The target was enterobactin synthase component D from a Deltaproteobacteria bacterium, possibly a single domain of the protein. The site combined exposed strands, the edge of a helix and neighbouring loops, and the binder was a 114-residue nanobody. All structures and effects came from computational prediction, and none was confirmed by experiment.

Target sequence: MAGLGLKKEIKGVGIDLESFSRSVDFKIRRHVCVDSELEWLESLPTKQANRALRIIFSAKESIFKCIYPGTKTYLTFKDAAVSVNETEKNFKFIIFKSFPGIIQQGFPHGGRYSEMDKMLLTSVYI

Starting nanobody, numbered sequentially along the chain: QVQLVETGGGLVQPGGSLRLSCTASGFIAGDDFMTWYRQAPGKQRELVAVIFSGSSKPNYTDSVRGRFTISRDNTKNMVYLQMNSLKPEDTAVYYCNVMAEISWGQGTQVTVSS

Predicted structure:
Amino acid sequence: MAGLGLKKEIKGVGIDLESFSRSVDFKIRRHVCVDSELEWLESLPTKQANRALRIIFSAKESIFKCIYPGTKTYLTFKDAAVSVNETEKNFKFIIFKSFPGIIQQGFPHGGRYSEMDKMLLTSVYI
Amino acid sequence: QVQLVETGGGLVQPGGSLRLSCTASGFIAGDDFMTWYRQAPGKQRELVAVIFSGSSKPNYTDSVRGRFTISRDNTKNMVYLQMNSLKPEDTAVYYCNVMAEISWGQGTQVTVSS
């Protein structure tokens, strides 16, 4: 039934705007991040790790905003995993839950981020 | 287009072990996900395990955590799923996926039965 699933595309958008002017308590990484994301943060110097955490957080907020209208379900931060490409200023993500007609668990989708005037913008389309 | 071939399934008694293999043709980038799914008759395909090609820390669904291990060999473009302590509810066709491929392979049948 793979062909049937491909005929039914779900289109959604999520956007999140964060200020780098606000400090973020790095302790929240334990609530926001899955193990692969924690591994990435641990590989970075302190300032870069704090920035990376902010990107992951904003990406997950965009993901949740993208899928909430169709699912009406609150997801936790650990329901998503994000892989950031800092060179291209984009990311890939998966969700660990399926919502038929909207998103299949484990299927990767893309997002982008940009930084301007101490603001971080993330966006997701599905 | 990436081609996926799953092997290693079979019939096993509860408590037994199997190792599934997935051969992927083509290049696997460091930020790509490598996944195993399964589908039991009459059920939706569900995620089992996922690992980024550049990460050593996999993610698992709760039902398999501690029993299954996903791993990869990037030099051979292979993904593995080591399945231990198998239960009848693990019976399904298992599929791998890499780089969000739209098409699926044939899968490999795992049957756990006394």

In the starting model, the nanobody's CDR1 lay against target strand residues Lys92 to Ile94. CDR2 reached from target Ile94 and Phe96 to helix residues Asp35, Ser36 and Glu39. Framework residues Tyr37 and Leu47 held the target loop around Gln105 and Gly106, with CDR3 alongside. Each variant was built on, and compared with, the best design so far, called the template.

S55N changed a CDR2 serine that hydrogen-bonded to target Glu39. The predicted outcome, relative to the template, was a loss. The variant could not be placed reliably on the target. Asparagine can also donate a hydrogen bond, but its longer side chain may have suited this turn less well.

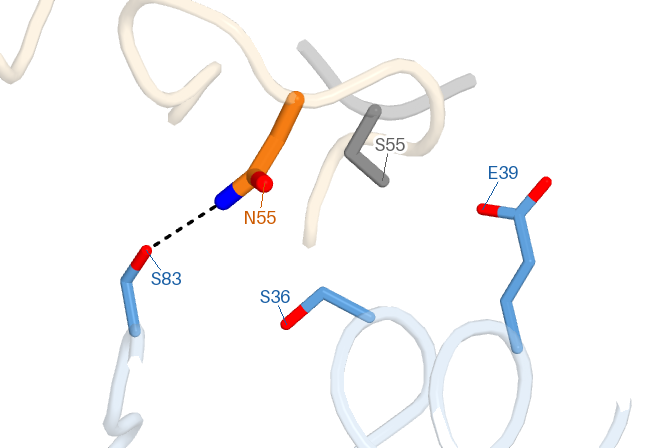
S55N near target Ser36, Glu39 and Ser83, with the old side chain gray, the new one orange and target residues blue. Throughout, dashed lines are the polar contacts of just the one model drawn; the description keeps to bonds found in a majority of the models.

S56R replaced the next serine, which hydrogen-bonded to target Glu39 through both backbone and side chain. The mutation weakened predicted binding, and the model settled on no clear arrangement. Although arginine complements glutamate in charge, it was probably too long to reproduce serine's close approach.

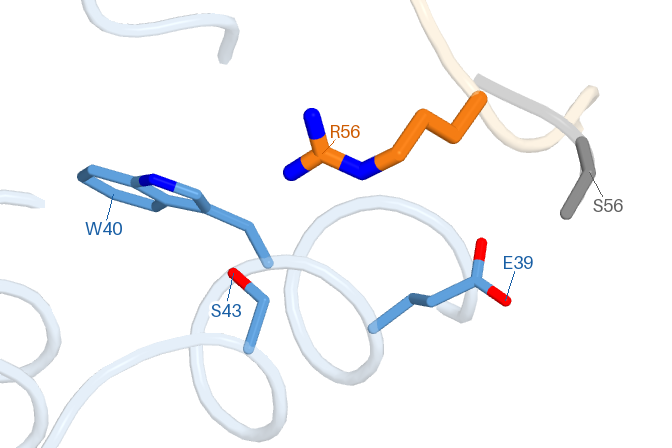
S56R with target Glu39, Trp40 and Ser43.

F33V shrank a CDR1 residue that rested against target Lys92, Phe93, Ile94 and Pro108. Predicted binding was sharply up, and the variant became the template. Val33 kept only the contact with target Pro108. Binder Asn59 gained hydrogen bonds to the backbone of target Asp35 and Ser36, while binder Asp32 lost its salt bridge to target Lys92 and binder Phe52 left target Ser36. Removing the ring plausibly let CDR2 seat better, with its Phe52 now against target Ala81, Ser83 and Ile94.

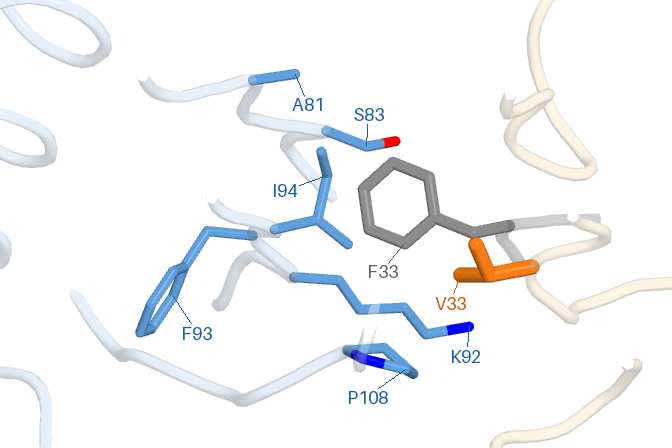
F33V with target Lys92, Phe93, Ile94 and Pro108.

F52Y/K57M altered that phenylalanine and a CDR2 lysine that lay along target Asp35, Ser36 and Glu39, with a backbone hydrogen bond to the last. Modelled binding worsened greatly, leaving no dependable complex. The added hydroxyl may have crowded the strands, or the acidic helix may have favored a positive charge over methionine. The pair did not separate these possibilities.

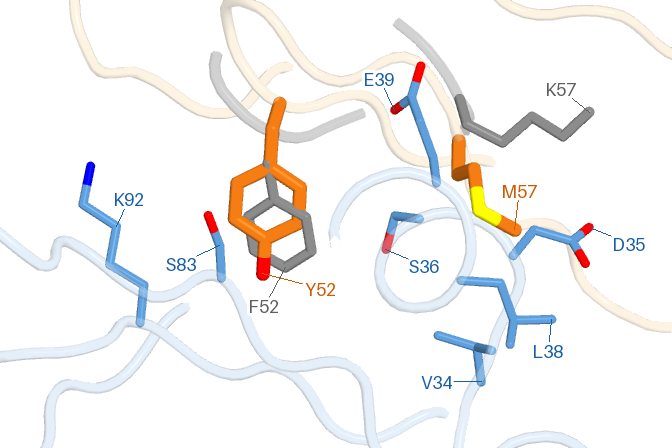
F52Y/K57M laid onto the earlier design's pose, with target Asp35, Ser36, Glu39, Ser83 and Lys92.

S56P/N59S changed two polar CDR2 residues. Ser56 bonded to target Glu39, while Asn59 hydrogen-bonded to target Asp35 and Ser36 and touched Val34 and Phe96. The computed outcome was a large loss, with the binding geometry unresolved. Proline has no backbone NH to donate, and serine is shorter than asparagine, so either could have broken the links to the helix.

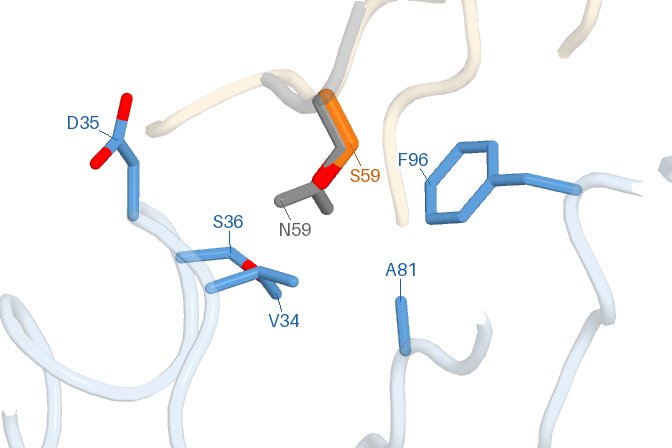
N59S with target Val34, Asp35, Ser36 and Phe96.

D32R/N59F reversed the charge of a CDR1 residue that now had no stable partner and replaced the same hydrogen-bonding asparagine. Together they greatly weakened predicted binding, and no trustworthy placement emerged. A phenyl ring cannot replace the amide's hydrogen bonds, though arginine could also have been repelled by target Lys92.

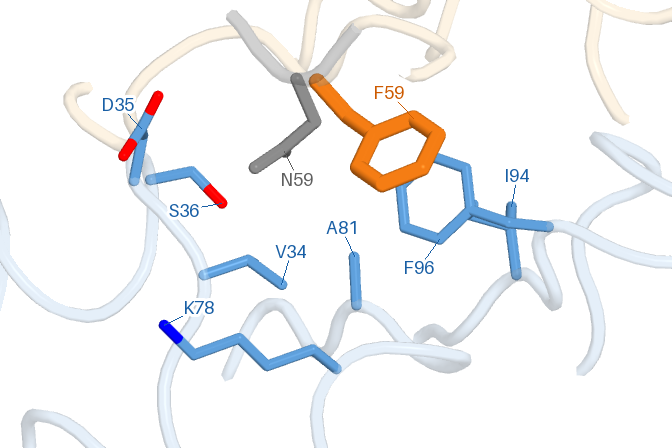
N59F laid onto the earlier design's pose, with target Val34, Asp35, Ser36 and Phe96.

G54E/M99D put acids at a CDR2 and a CDR3 position, neither of which had consistently touched the target. Predicted binding was up, and both mutations entered the template. Glu54 found no partner, but Asp99 formed a salt bridge with target Lys92, which binder Phe52 now also contacted. Binder Val50 left target Phe96, and the hydrogen bonds from binder Ser55 and the Ser56 backbone to target Glu39 disappeared, so those bonds were apparently dispensable here. The new charge pair offered one explanation, but neither mutation was added alone.

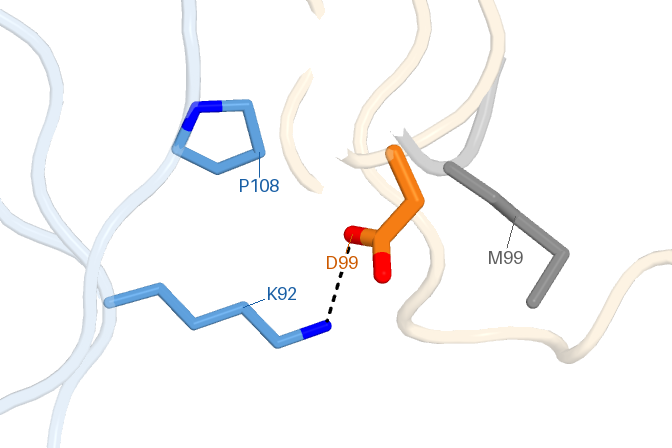
M99D with target Lys92 and Pro108.

D99N removed the charge from the residue paired with target Lys92. Predicted binding held, and the template kept Asp99. Asn99 only grazed target Pro108, while binder Tyr37 and Ala100 gained contact with target Phe107, and binder Phe52 with target Val82. Either that packing compensated or the salt bridge had contributed little.

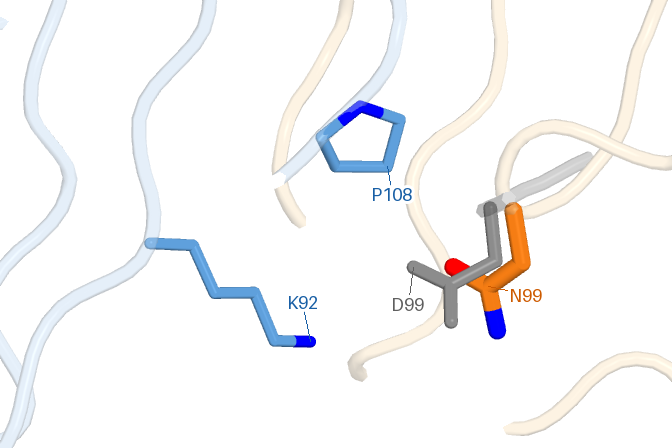
D99N with target Lys92 and Pro108.

P58T replaced a CDR2 proline that just brushed target Asp35. The modelled outcome was a loss. Thr58 made only faint contact with target Ser36, and binder Lys57 lost its hold on target Asp35 and Glu39. New contacts from binder Tyr37, Glu54 and Ser55 to target Phe107, Asn85 and Ser83, respectively, did not make up for it. Proline's rigid backbone had probably kept the neighbouring lysine in position.

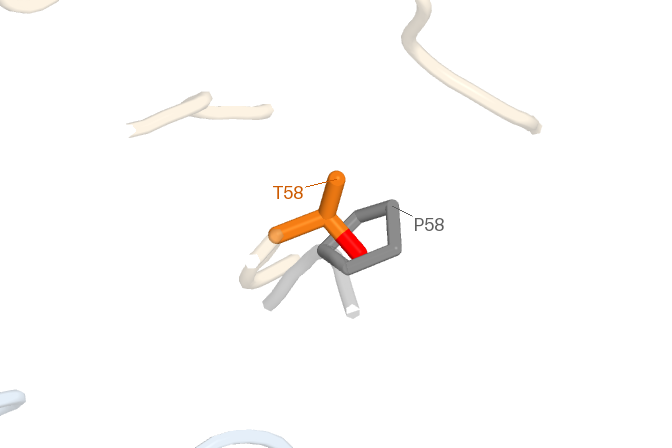
P58T, with no target residue close enough to be drawn.

F52P removed the ring that covered target Ala81, Ser83, Lys92 and Ile94. This severely weakened computed binding, and the nanobody had no well-defined position. Proline likely left the strand surface uncovered and may also have distorted the CDR2 backbone.

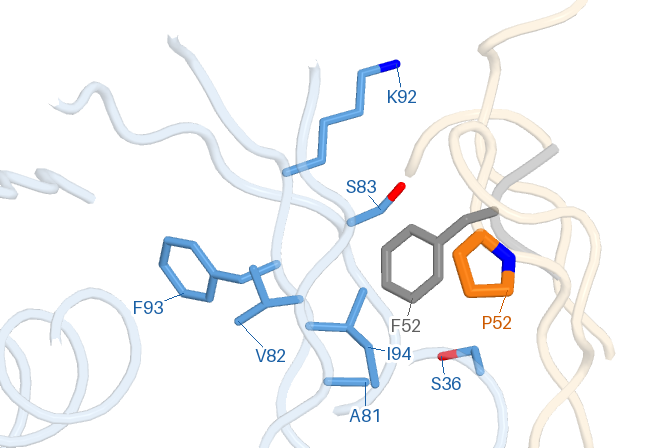
F52P laid onto the earlier design's pose, with target Ala81, Ser83, Lys92 and Ile94.

F52Y/A100P combined tyrosine at that strand-facing position with a change to a CDR3 alanine that lightly touched target Phe107 and Pro108. Predicted binding was far down, with no reliable model of the complex. Tyrosine had now appeared in two poor variants, suggesting little room for its hydroxyl, but it was never tested alone and proline could have strained CDR3.

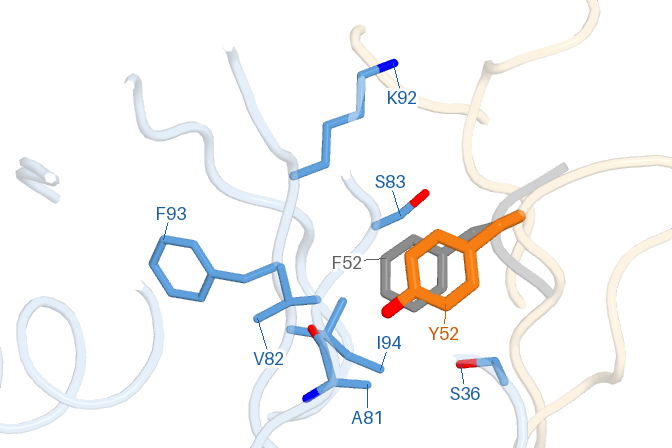
F52Y with target Ala81, Ser83, Lys92 and Ile94.

F52E exchanged the ring over target Ala81, Ser83, Lys92 and Ile94 for a carboxylate. Modelled binding worsened steeply, and the orientation became uncertain. Glutamate might in principle have paired with the lysine, but this patch seemed to need broad nonpolar coverage more than a charge.

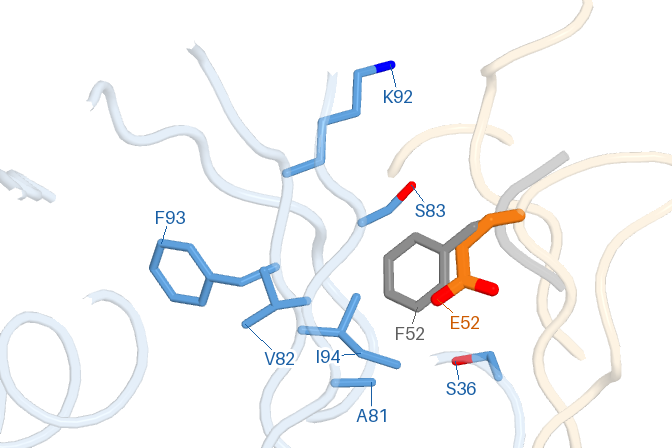
F52E with target Ala81, Ser83, Lys92 and Ile94.

A100G/E101Q changed two CDR3 residues at the fringe of the interface, where both skimmed target Phe107 and Ala100 also skimmed Pro108. The predicted outcome was a gain, and the pair joined the template. Gly100 and Gln101 made the same faint contacts, which left the gain unexplained. Added flexibility or the removal of a negative charge may have helped.

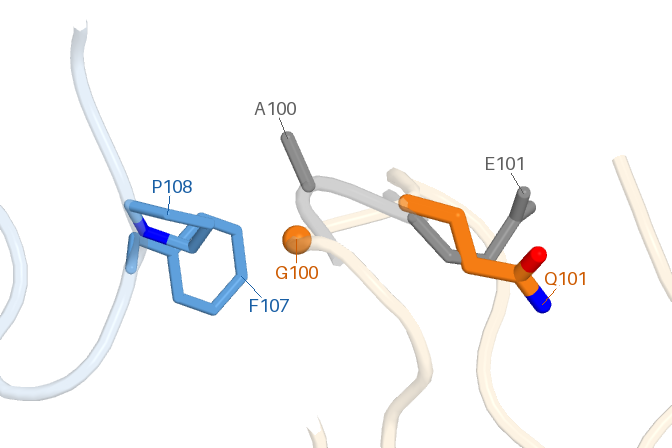
A100G/E101Q with target Phe107 and Pro108.

S55T/K57R made two conservative CDR2 mutations. Ser55 by now scarcely reached target Glu39, while Lys57 lay against target Asp35 and Glu39 and kept its backbone bond to the latter. The pair left predicted binding about as it was and was not retained. Thr55 had no lasting contact, and Arg57 rested on target Ser36 and Glu39. Keeping a long, positive side chain by the acidic helix may have been sufficient here.

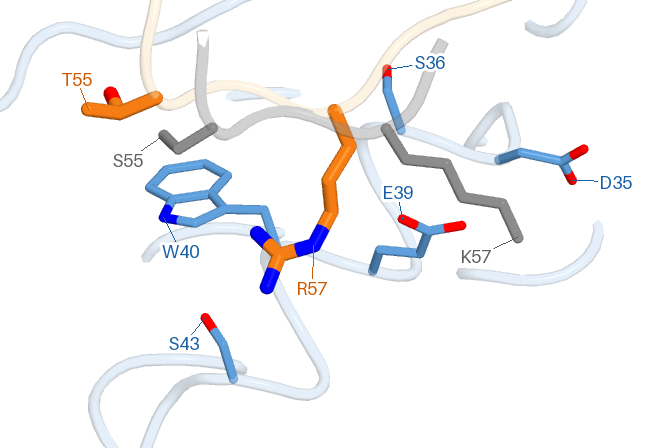
S55T/K57R with target Asp35, Ser36 and Glu39.

G30S added a small side chain to a CDR1 position with no regular target contact. Computed binding was flat, and the template kept glycine. Ser30 also stayed clear of the target, consistent with a position outside the interface.

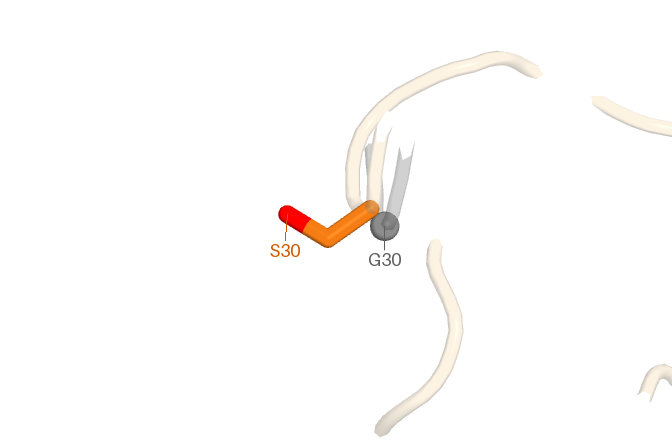
G30S, with no target residue near enough to be drawn.

V50L lengthened a CDR2 side chain that sat on target Ile94. Predicted binding held, so the template was unchanged. Leu50 kept that contact, and binder Phe52 additionally reached target Val82. Either aliphatic residue appeared able to cover the isoleucine.

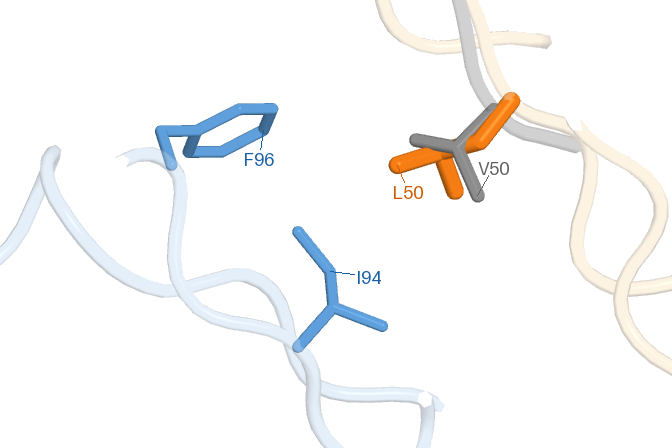
V50L with target Ile94 and Phe96.

V33I/F52T enlarged the valine touching target Pro108 and shrank the phenylalanine, which now spanned target Ala81, Ser83, Lys92, Phe93 and Ile94. The predicted outcome was a large loss. Ile33 shifted to target Lys92, and Thr52 retained only a trace of contact with target Ser83. Loss of the ring was the likelier cause, given the single mutations at position 52, although isoleucine may have contributed.

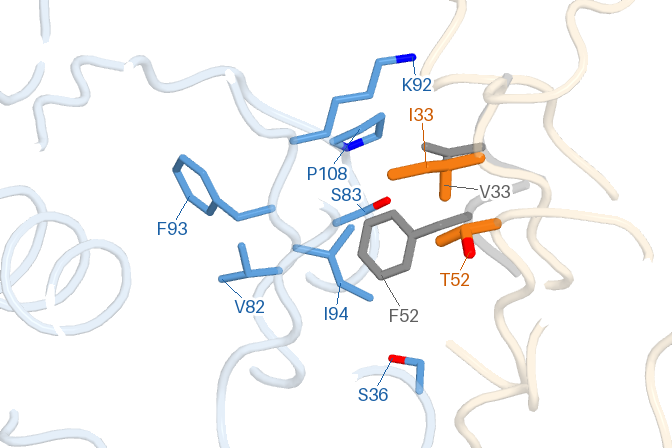
V33I/F52T with target Ser83, Lys92, Phe93, Ile94 and Pro108.

K57R/G100V changed the lysine beside target Asp35 and Glu39 and the glycine that grazed target Phe107 and Pro108. The pair weakened modelled binding. Arg57 touched target Ser36 and formed a salt bridge with Glu39, and Val100 pressed against target Phe107 and Pro108, but binder Asn59 lost its bond to the target Ser36 backbone. Since arginine had been tolerated alongside S55T, valine was the stronger suspect, perhaps because its bulk displaced the nanobody.

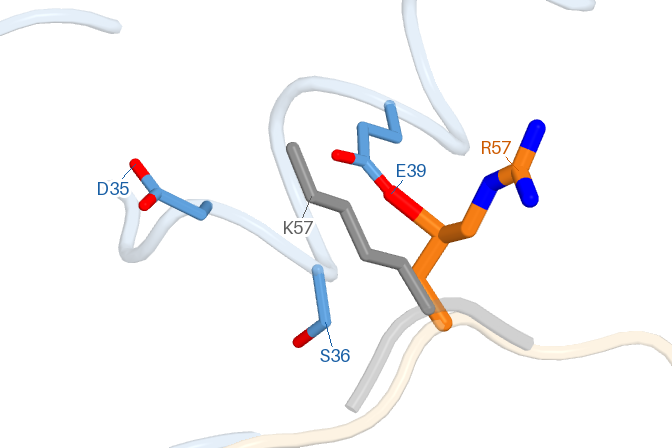
K57R with target Asp35, Ser36 and Glu39.

V50Y/G100Y placed aromatic rings at the valine on target Ile94 and the glycine near target Phe107 and Pro108. Predicted binding was far down. Tyr50 contacted target Ile94 and Phe96, Tyr100 met target Pro108 and His109, and binder Phe52 reached target Val82. However, binder Lys57 lost target Asp35 and its backbone bond to Glu39, and binder Asn59 lost a hydrogen bond to target Ser36. One or both rings probably levered CDR2 away from the helix.

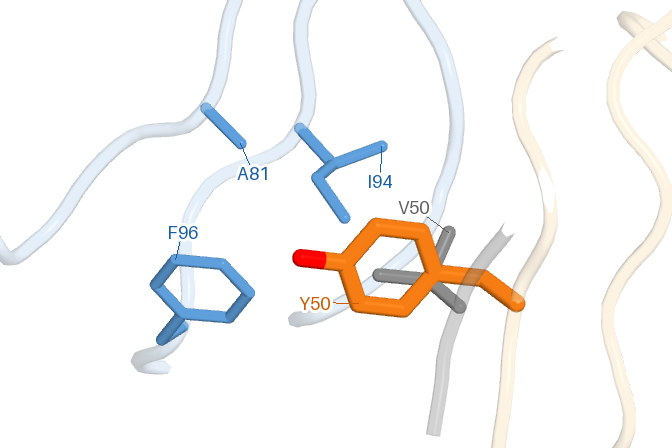
V50Y with target Ala81, Ile94 and Phe96.

The best design overall carried F33V/G54E/M99D/A100G/E101Q. Its predicted binding was far better than that of the starting nanobody, and its interface was modelled with confidence.

Final sequence: QVQLVETGGGLVQPGGSLRLSCTASGFIAGDDVMTWYRQAPGKQRELVAVIFSESSKPNYTDSVRGRFTISRDNTKNMVYLQMNSLKPEDTAVYYCNVDGQISWGQGTQVTVSS

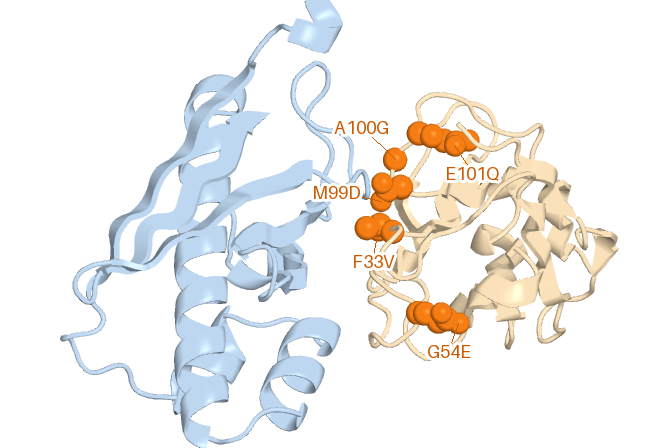
The final complex, with the target pale blue, the binder pale orange and side chains that differ from the start as orange spheres.

On the target's strands, the predictions favored binder Phe52 spread across Ala81, Ser83 and Lys92 to Ile94. It was flanked by a small valine at binder position 33 against target Pro108, and by valine or leucine at position 50 against target Ile94. Target Lys92 also engaged the backbone of binder Asp31 and the side chain of Asp99, although asparagine served about equally at 99.

At the target's helix, the favored arrangement was a long, positive residue at binder position 57 beside target Glu39, a proline at 58 to support it, and Asn59 hydrogen-bonding to target Ser36 and resting on Phe96. Binder Tyr37 and Leu47 hydrogen-bonded to the backbone of the target's Gln105 to Phe107 loop, but were never varied.

The predictions argued against replacing binder Phe52, keeping a bulky ring at 33, or putting asparagine at 55 or arginine at 56 in the starting design. Less certainly, because the mutations came in pairs, they disfavored replacing Asn59 or adding bulk at 100 or a ring at 50. Extra contacts brought no predicted benefit when they came at the expense of CDR2's hold on the helix.